The binder covers one face of ThiS, a sulfur carrier protein from Mogibacterium. This surface includes strands bearing acidic and nonpolar side chains, a loop leading into a short lysine-bearing helix, and the glycine-rich tail.

Target sequence: MTAANKRIEGNRQIIKSIMKGGENLIKVNGKEIEYTSGMTVQDLVISLSYSTSCIAVERLGEIIPKKNYADTLINDGDKIEIVCLMGGG

Starting binder, an 88-residue minibinder: PPPLSPAEVRERADRLARAFIFMVEHGELPEPGGGFAGLRDPLAIEVAARNLAGFLKRVSDPAKRRIAEAEIARNPELQRAVERLLRQ

A model of the two together, with the target as the first chain:
């Protein structure tokens, strides 16, 4: 193992740092939450144990129609607000 | 947990009102009593009332108007604020 191997390890560290800085954090109701790449709004609300019939979801200042939950991908850095309109608030 | 700031109260009340209006407009009919019945903070009530009065001024569908009016009436403080704003 030589100087070339040290450069490879250094590059892996930099790549991991870059990917870590962009990896899979969103804000939901003001809290940072990890999400799985490829996750939809539908997947998110289910994972948080919400019933879709009693909520509205705002993503980046825009309310998302319920019919679009399954087709709307979660992106890194999304700010999501979930509003409960039934059963206690 | 610390109490909400006035800005946070405004933001949450605005979001709640916009969500309700969106659901009414798009046929995602909200459950009765789920939106505004529990609002107590006068700031939240005023923010929601501004949104709802604006909706009532522009809505043309009588069924949508009735849905909004019924939910507003479940909160007498909100209803008074909406009625005041409609008179302006």
């Amino acid at each position: 193992m030589t100087a070339a191997n040290k450069r490879i390890e250094g590059n892996r560290q930099i790549i991991k740092s870059i990917m870590k800085g962009g990896e899979n954090l969103i804000k939901v109701n003001g809290k940072e939450i990890e999400y799985t790449s490829g996750m939809t709004v539908q997947d998110l609300v289910i994972s948080l144990s919400y019933s879709t019939s009693c909520i509205a979801v705002e993503r980046l200042g825009e309310i998302i129609p319920k019919k679009n939950y399954a087709d709307t991908l979660i992106n890194d850095g999304d700010k999501i607000e979930i509003v409960c309109l039934m059963g206690g608030g | 947990p610390p109490p909400l700031s006035p800005a946070e109260v405004r933001e949450r009340a605005d979001r709640l009102a916009r969500a309700f209006i969106f659901m009414v407009e798009h046929g995602e009919l909200p459950e009765p009593g789920g939106g505004f019945a529990g609002l107590r903070d006068p700031l939240a009530i005023e923010v929601a009332a501004r949104n709802l009065a604006g909706f009532l001024k522009r809505v043309s569908d009588p069924a949508k108007r009735r849905i909004a009016e019924a939910e507003i009436a479940r909160n007498p403080e909100l209803q008074r604020a909406v009625e005041r704003l409609l008179r302006q």

All structures and binding effects here are computed, with no experimental measurements behind them. Each design alters the best design so far, and substitutions always refer to the binder.

## Design 1: M23->L

M23, in the binder's first helix, rests against the target's L85. Is predicted binding gained or reduced with M23->L?

It is sharply reduced, and the starting design stays. The model finds no reliable placement for the binder. Leucine is also nonpolar, but shorter and branched, and may fit less well in these particular surroundings.

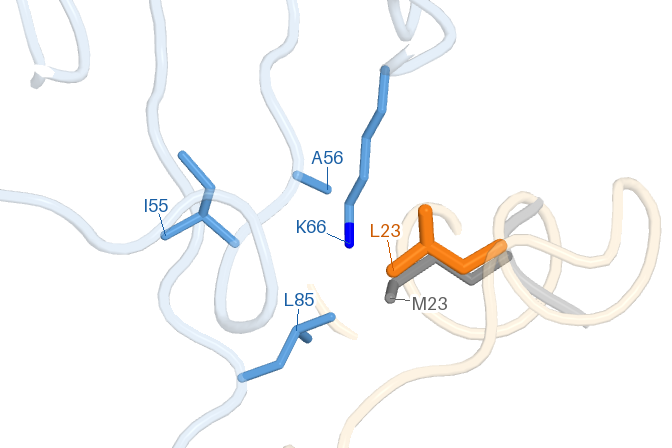
Close-up of M23->L, with the old side chain gray, the new one orange and target residues I55, A56, K66 and L85 blue. Only one of the repeated predictions is pictured each time, with dashes for its possible hydrogen bonds; some don't hold up in repeat predictions, and the text doesn't count them.

## Design 2: F22->M

F22, also in the first helix, lies against the target's I63, I64 and P65. Does F22->M strengthen predicted binding?

No, it gets much weaker, and the substitution is dropped. No convincing complex emerges. A flexible methionine probably covers this nonpolar stretch less well than a broad, rigid ring.

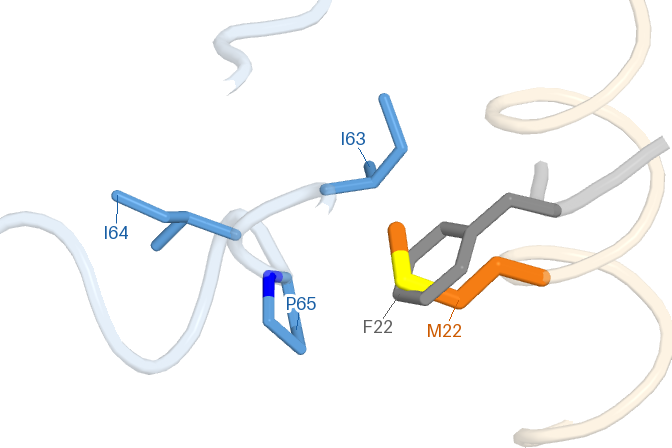
Close-up of F22->M with target residues I63, I64 and P65.

## Design 3: G35->A

G35, in the loop after the first helix, makes a backbone hydrogen bond with the target's L85. G35->A would impair recognition of the target. True?

Not true; recognition is predicted to improve, and this becomes the best design so far. A35 makes nonpolar contact with L85 in place of the hydrogen bond. Its methyl group probably adds a little buried surface and may stiffen the loop.

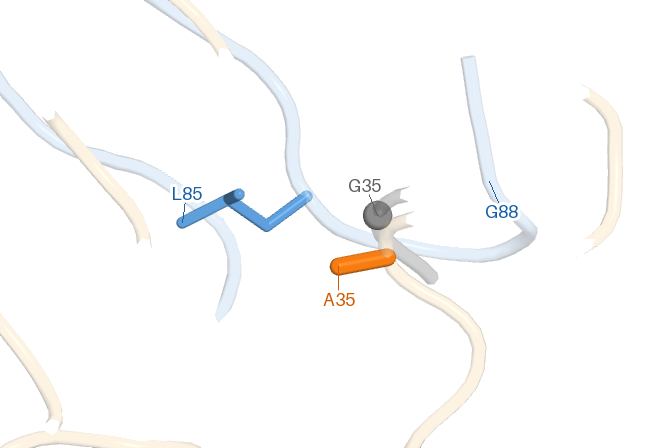
Close-up of G35->A with target residues L85 and G88.

## Design 4: R15->K and A35->E

R15, in the first helix, forms salt bridges with the target's E58 and E81 and leans on V83, while A35 touches L85. True or false: R15->K with A35->E would cost the binder some of its binding.

True, much of the predicted binding is lost, and neither is kept. The binder's position becomes uncertain. Lysine may not span the glutamates as arginine's broad tip does, and E35 would put a charge beside a leucine. Either could be responsible.

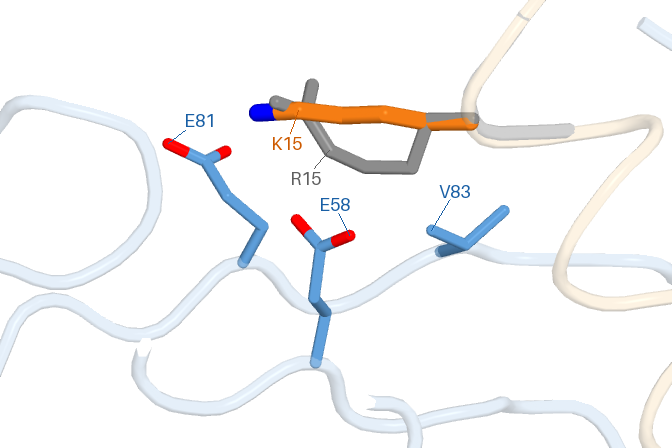
Close-up of R15->K near target residues E58, E81 and V83, with the variant laid onto the earlier design's pose.

## Design 5: L16->K and E28->H

In the starting design, L16 of the first helix touches the target's L85, as it still does here. The binder's loop residue E28 lies against P65 and K66 and hydrogen-bonds to the K66 backbone. Is predicted binding gained or reduced with L16->K and E28->H?

It is greatly reduced, so both are discarded. The model cannot settle on an arrangement. Lysine brings charge to a nonpolar contact, and histidine may miss the hydrogen bond, but their effects cannot be separated.

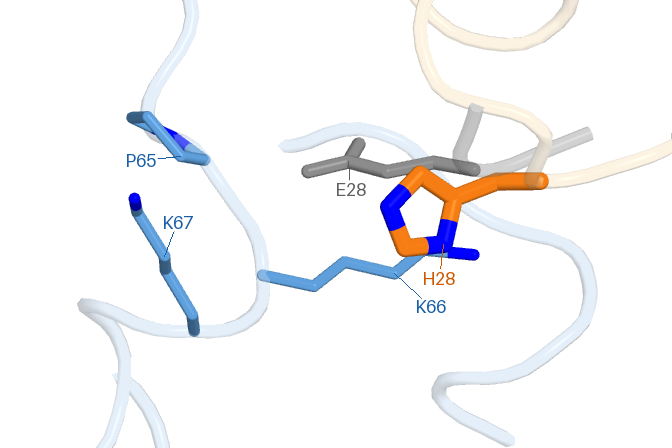
Close-up of E28->H with target residues P65, K66 and K67.

## Design 6: F22->M and A35->M

The binder's F22 covers the target's I63 to P65, and A35 meets L85. Do F22->M and A35->M together strengthen predicted binding?

No, it is far weaker, and the best design so far stands. Again there is no dependable complex. F22->M was damaging alone and could account for this, so little is learned about methionine at position 35.

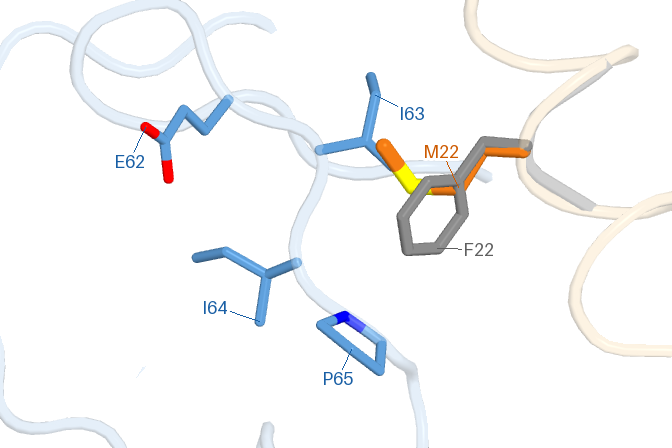
Close-up of F22->M near target residues E62, I63, I64 and P65, with the variant laid onto the earlier design's pose.

## Design 7: R74->A

R74, in the binder's third helix, has no lasting contact with the target. Is it true that R74->A would impair recognition?

No, predicted recognition stays about the same, and the substitution is not adopted. A74 also stays clear of the target, which probably explains why the lost charge matters so little.

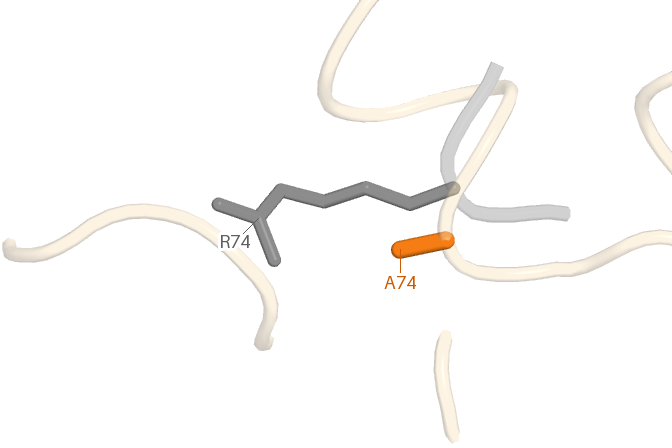
Close-up of R74->A, with no target residue near enough to be drawn.

## Design 8: R15->K and A35->Y

The binder's R15 pairs with the target's E58 and E81, and A35 sits against L85. True or false: R15->K with A35->Y would cost some binding.

True, the predicted loss is large, and both are set aside. No trustworthy pose is found. Lysine may again fall short of arginine, or tyrosine may crowd the target's tail. Since both designs with R15->K also alter position 35, the cause remains open.

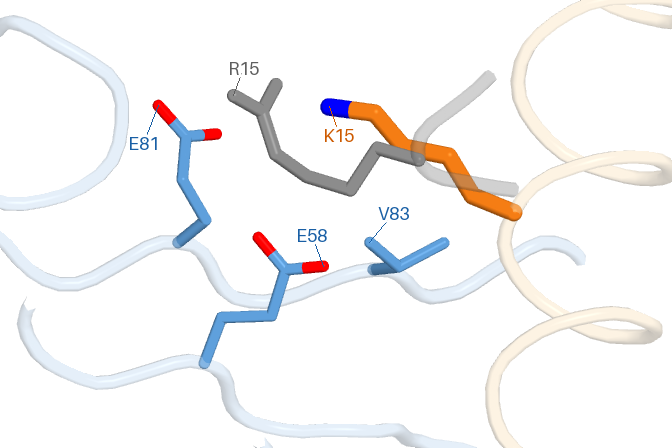
Close-up of R15->K with target residues E58, E81 and V83.

## Design 9: F20->Y and M23->Y

In the first helix, F20 only grazes the target's L85, while M23 presses against it. Is predicted binding gained or reduced with F20->Y and M23->Y?

It is heavily reduced, and neither is carried forward. Y20 still only brushes L85. Y23 reaches the target's A56, I63, K66 and L85 and hydrogen-bonds to Y69, and the binder's P30 meets L85. However, the binder's A19 leaves V83, and F22 leaves I64. The bulkier residue at 23 may wedge the helix out of place, so extra contacts need not mean a better fit.

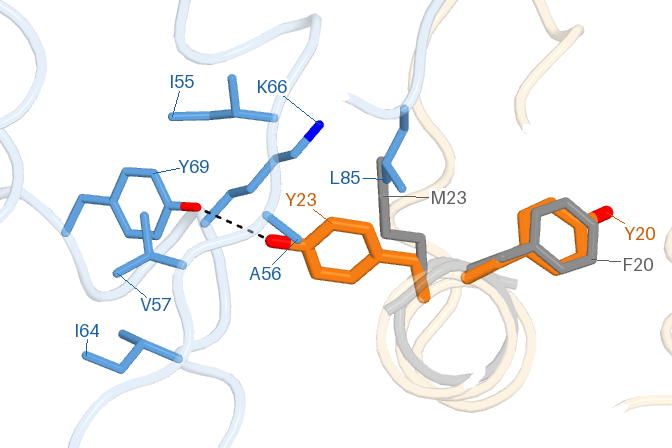
Close-up of M23->Y and F20->Y with target residues including A56, I64, K66, Y69 and L85.

## Design 10: R18->V and E28->S

R18, in the first helix, forms a salt bridge with the target's E58. The binder's E28 touches P65 and hydrogen-bonds to the K66 backbone. Do R18->V and E28->S strengthen predicted binding?

No, it weakens greatly, and both are dropped. The model cannot place the binder with any certainty. Valine cannot form a salt bridge, and serine is probably too short to replace glutamate; either loss could matter.

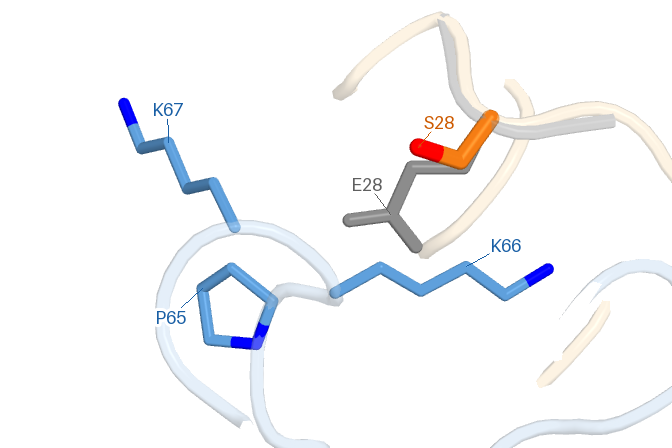
Close-up of E28->S near target residues P65, K66 and K67, with the variant laid onto the earlier design's pose.

## Design 11: G33->L and A70->E

Neither G33, in the binder's loop, nor A70, in its third helix, keeps up any contact with the target. G33->L with A70->E would impair recognition. True?

Not true; predicted recognition improves, and both join the best design so far. L33 nestles against the target's L85 and M86 and makes a backbone hydrogen bond with G87. The binder's A35 gains one with G88, although E28 slips off P65. Since E70 remains away from the target, a closer hold on the tail is the likelier reason, though neither substitution is tested alone.

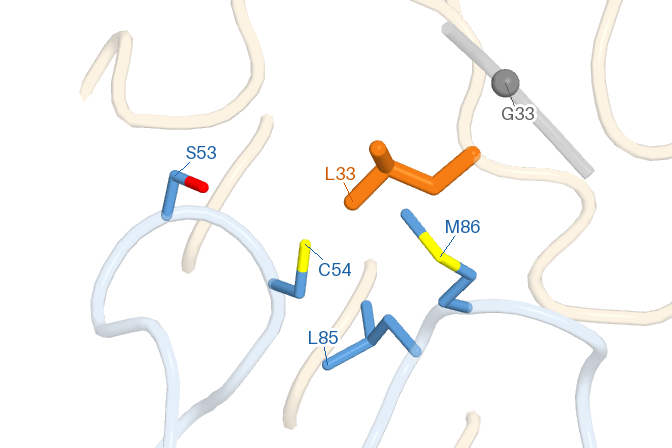
Close-up of G33->L with target residues S53, C54, L85 and M86.

## Design 12: L33->Y and G34->N

The binder's L33 contacts the target's L85, M86 and G87, and its neighbor G34 makes backbone hydrogen bonds with G87 and G88. True or false: L33->Y with G34->N would cost some binding.

True, predicted binding is lost, and both are left behind. Y33 only skims L85 and M86, and the N34 backbone bonds to L85 instead. The binder's F20 and A35 lose L85, and A35 loses its bond to G88. The larger side chains appear to shift the loop along the tail.

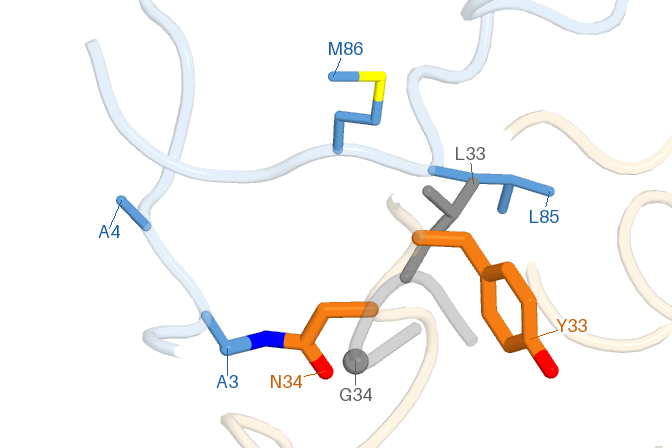
Close-up of L33->Y and G34->N near target residues A3, A4, L85 and M86, with the old binder laid onto the new pose.

## Design 13: M23->L and G27->D

The binder's M23 touches the target's L85, while G27, in the loop just past the first helix, has no stable contact. Is predicted binding gained or reduced with M23->L and G27->D?

It is gained, and both enter the best design so far. L23 fits among the target's A56, K66 and L85. D27 makes no lasting contact, but the binder's E28 regains P65 and adds hydrogen bonds with K66 and the K67 backbone.

M23->L alone was very damaging in the starting design, so context evidently matters. D27 may shape the turn or complement the nearby target lysines, or the substitutions already adopted may hold the binder where leucine fits.

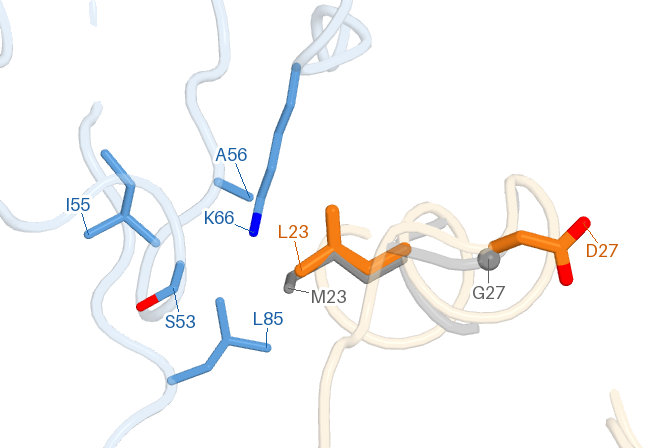
Close-up of M23->L and G27->D with target residues S53, I55, A56, K66 and L85.

## Design 14: F20->I and G34->Q

The binder's F20 now rests on the target's L85, and G34 has a backbone hydrogen bond with G88. Do F20->I and G34->Q strengthen predicted binding?

No, it becomes much weaker, and neither is kept. I20 hardly reaches L85, and Q34 loses hold of the target. The binder's A19 leaves V83, L23 leaves A56, and E28 loses its backbone bond to K66. Isoleucine may be too short, or the loop may need glycine's freedom to bend at 34.

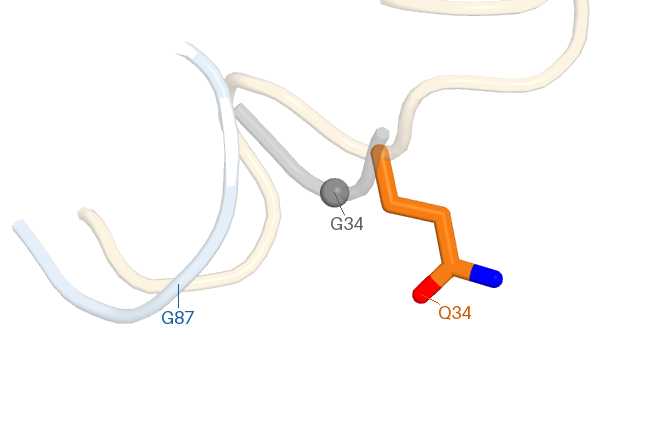
Close-up of G34->Q with target residue G87.

## Design 15: A35->H

The binder's A35 now meets the target's L85 through both nonpolar contact and a backbone hydrogen bond. Is it true that A35->H would impair recognition?

Yes, predicted recognition is severely impaired, and alanine stays. H35 still touches L85 but lacks the hydrogen bond. The binder's F20 and L33 lose L85, and L33 also loses C54. The ring probably pries the loop away, suggesting room for only a small side chain.

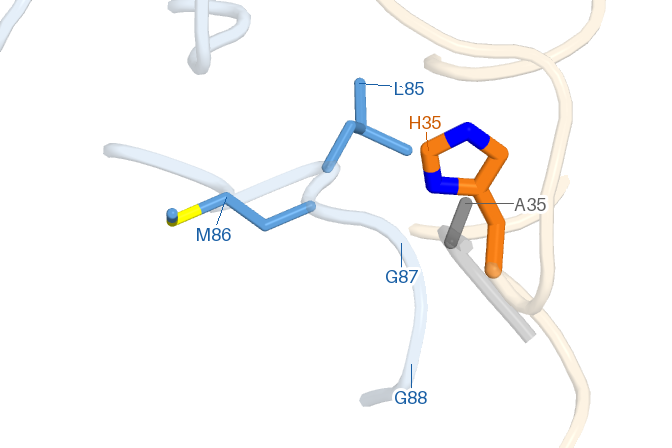
Close-up of A35->H with target residues L85, M86, G87 and G88.

## Design 16: R15->E

The binder's R15 lies across the target's V83 and forms salt bridges with E58 and E81. True or false: R15->E would cost some binding.

True, the predicted loss is large, and arginine stays. No credible complex remains. Reversing the charge removes the salt bridges and probably sets up repulsion with the target's glutamates.

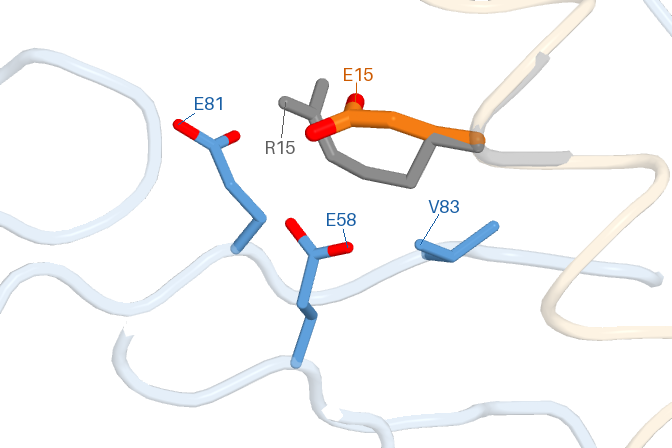
Close-up of R15->E near target residues E58, E81 and V83, with the variant laid onto the earlier design's pose.

## The final design

Design 13 is the best overall, carrying M23->L, G27->D, G33->L, G35->A and A70->E. It is predicted to bind far better than the starting design, and its interface is modelled with confidence.

Final sequence: PPPLSPAEVRERADRLARAFIFLVEHDELPEPLGAFAGLRDPLAIEVAARNLAGFLKRVSDPAKRRIAEEEIARNPELQRAVERLLRQ

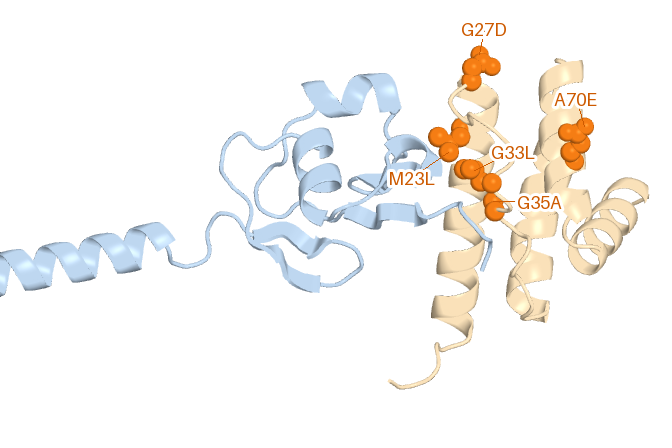
The whole final complex, with the target pale blue, the binder pale orange and side chains that differ from the start as orange spheres.

## What this target wants from a binder

The predictions favor positive charge opposite the target's E58 and E81, supplied by the binder's R15 and R18. They favor an aromatic ring at binder position 22 over the target's I63 to P65, and glutamate at 28 to hydrogen-bond with the backbone of K66 and K67. The case for R18 and E28 is less direct, since neither is replaced alone.

Around the target's V83 and L85, the predictions favor nonpolar side chains of matching size: A19, F20 and, in the final context, L23. Along the tail they favor leucine at binder position 33, glycine at 34 and alanine at 35, combining nonpolar contact with backbone hydrogen bonds.

The clearest things to avoid, by these predictions, are negative charge at binder position 15, methionine at 22 and a bulky side chain at 35. Designs with tyrosine at 23 or 33, lysine at 15 or 16, or a side chain at 34 also fare worse, though always alongside another substitution.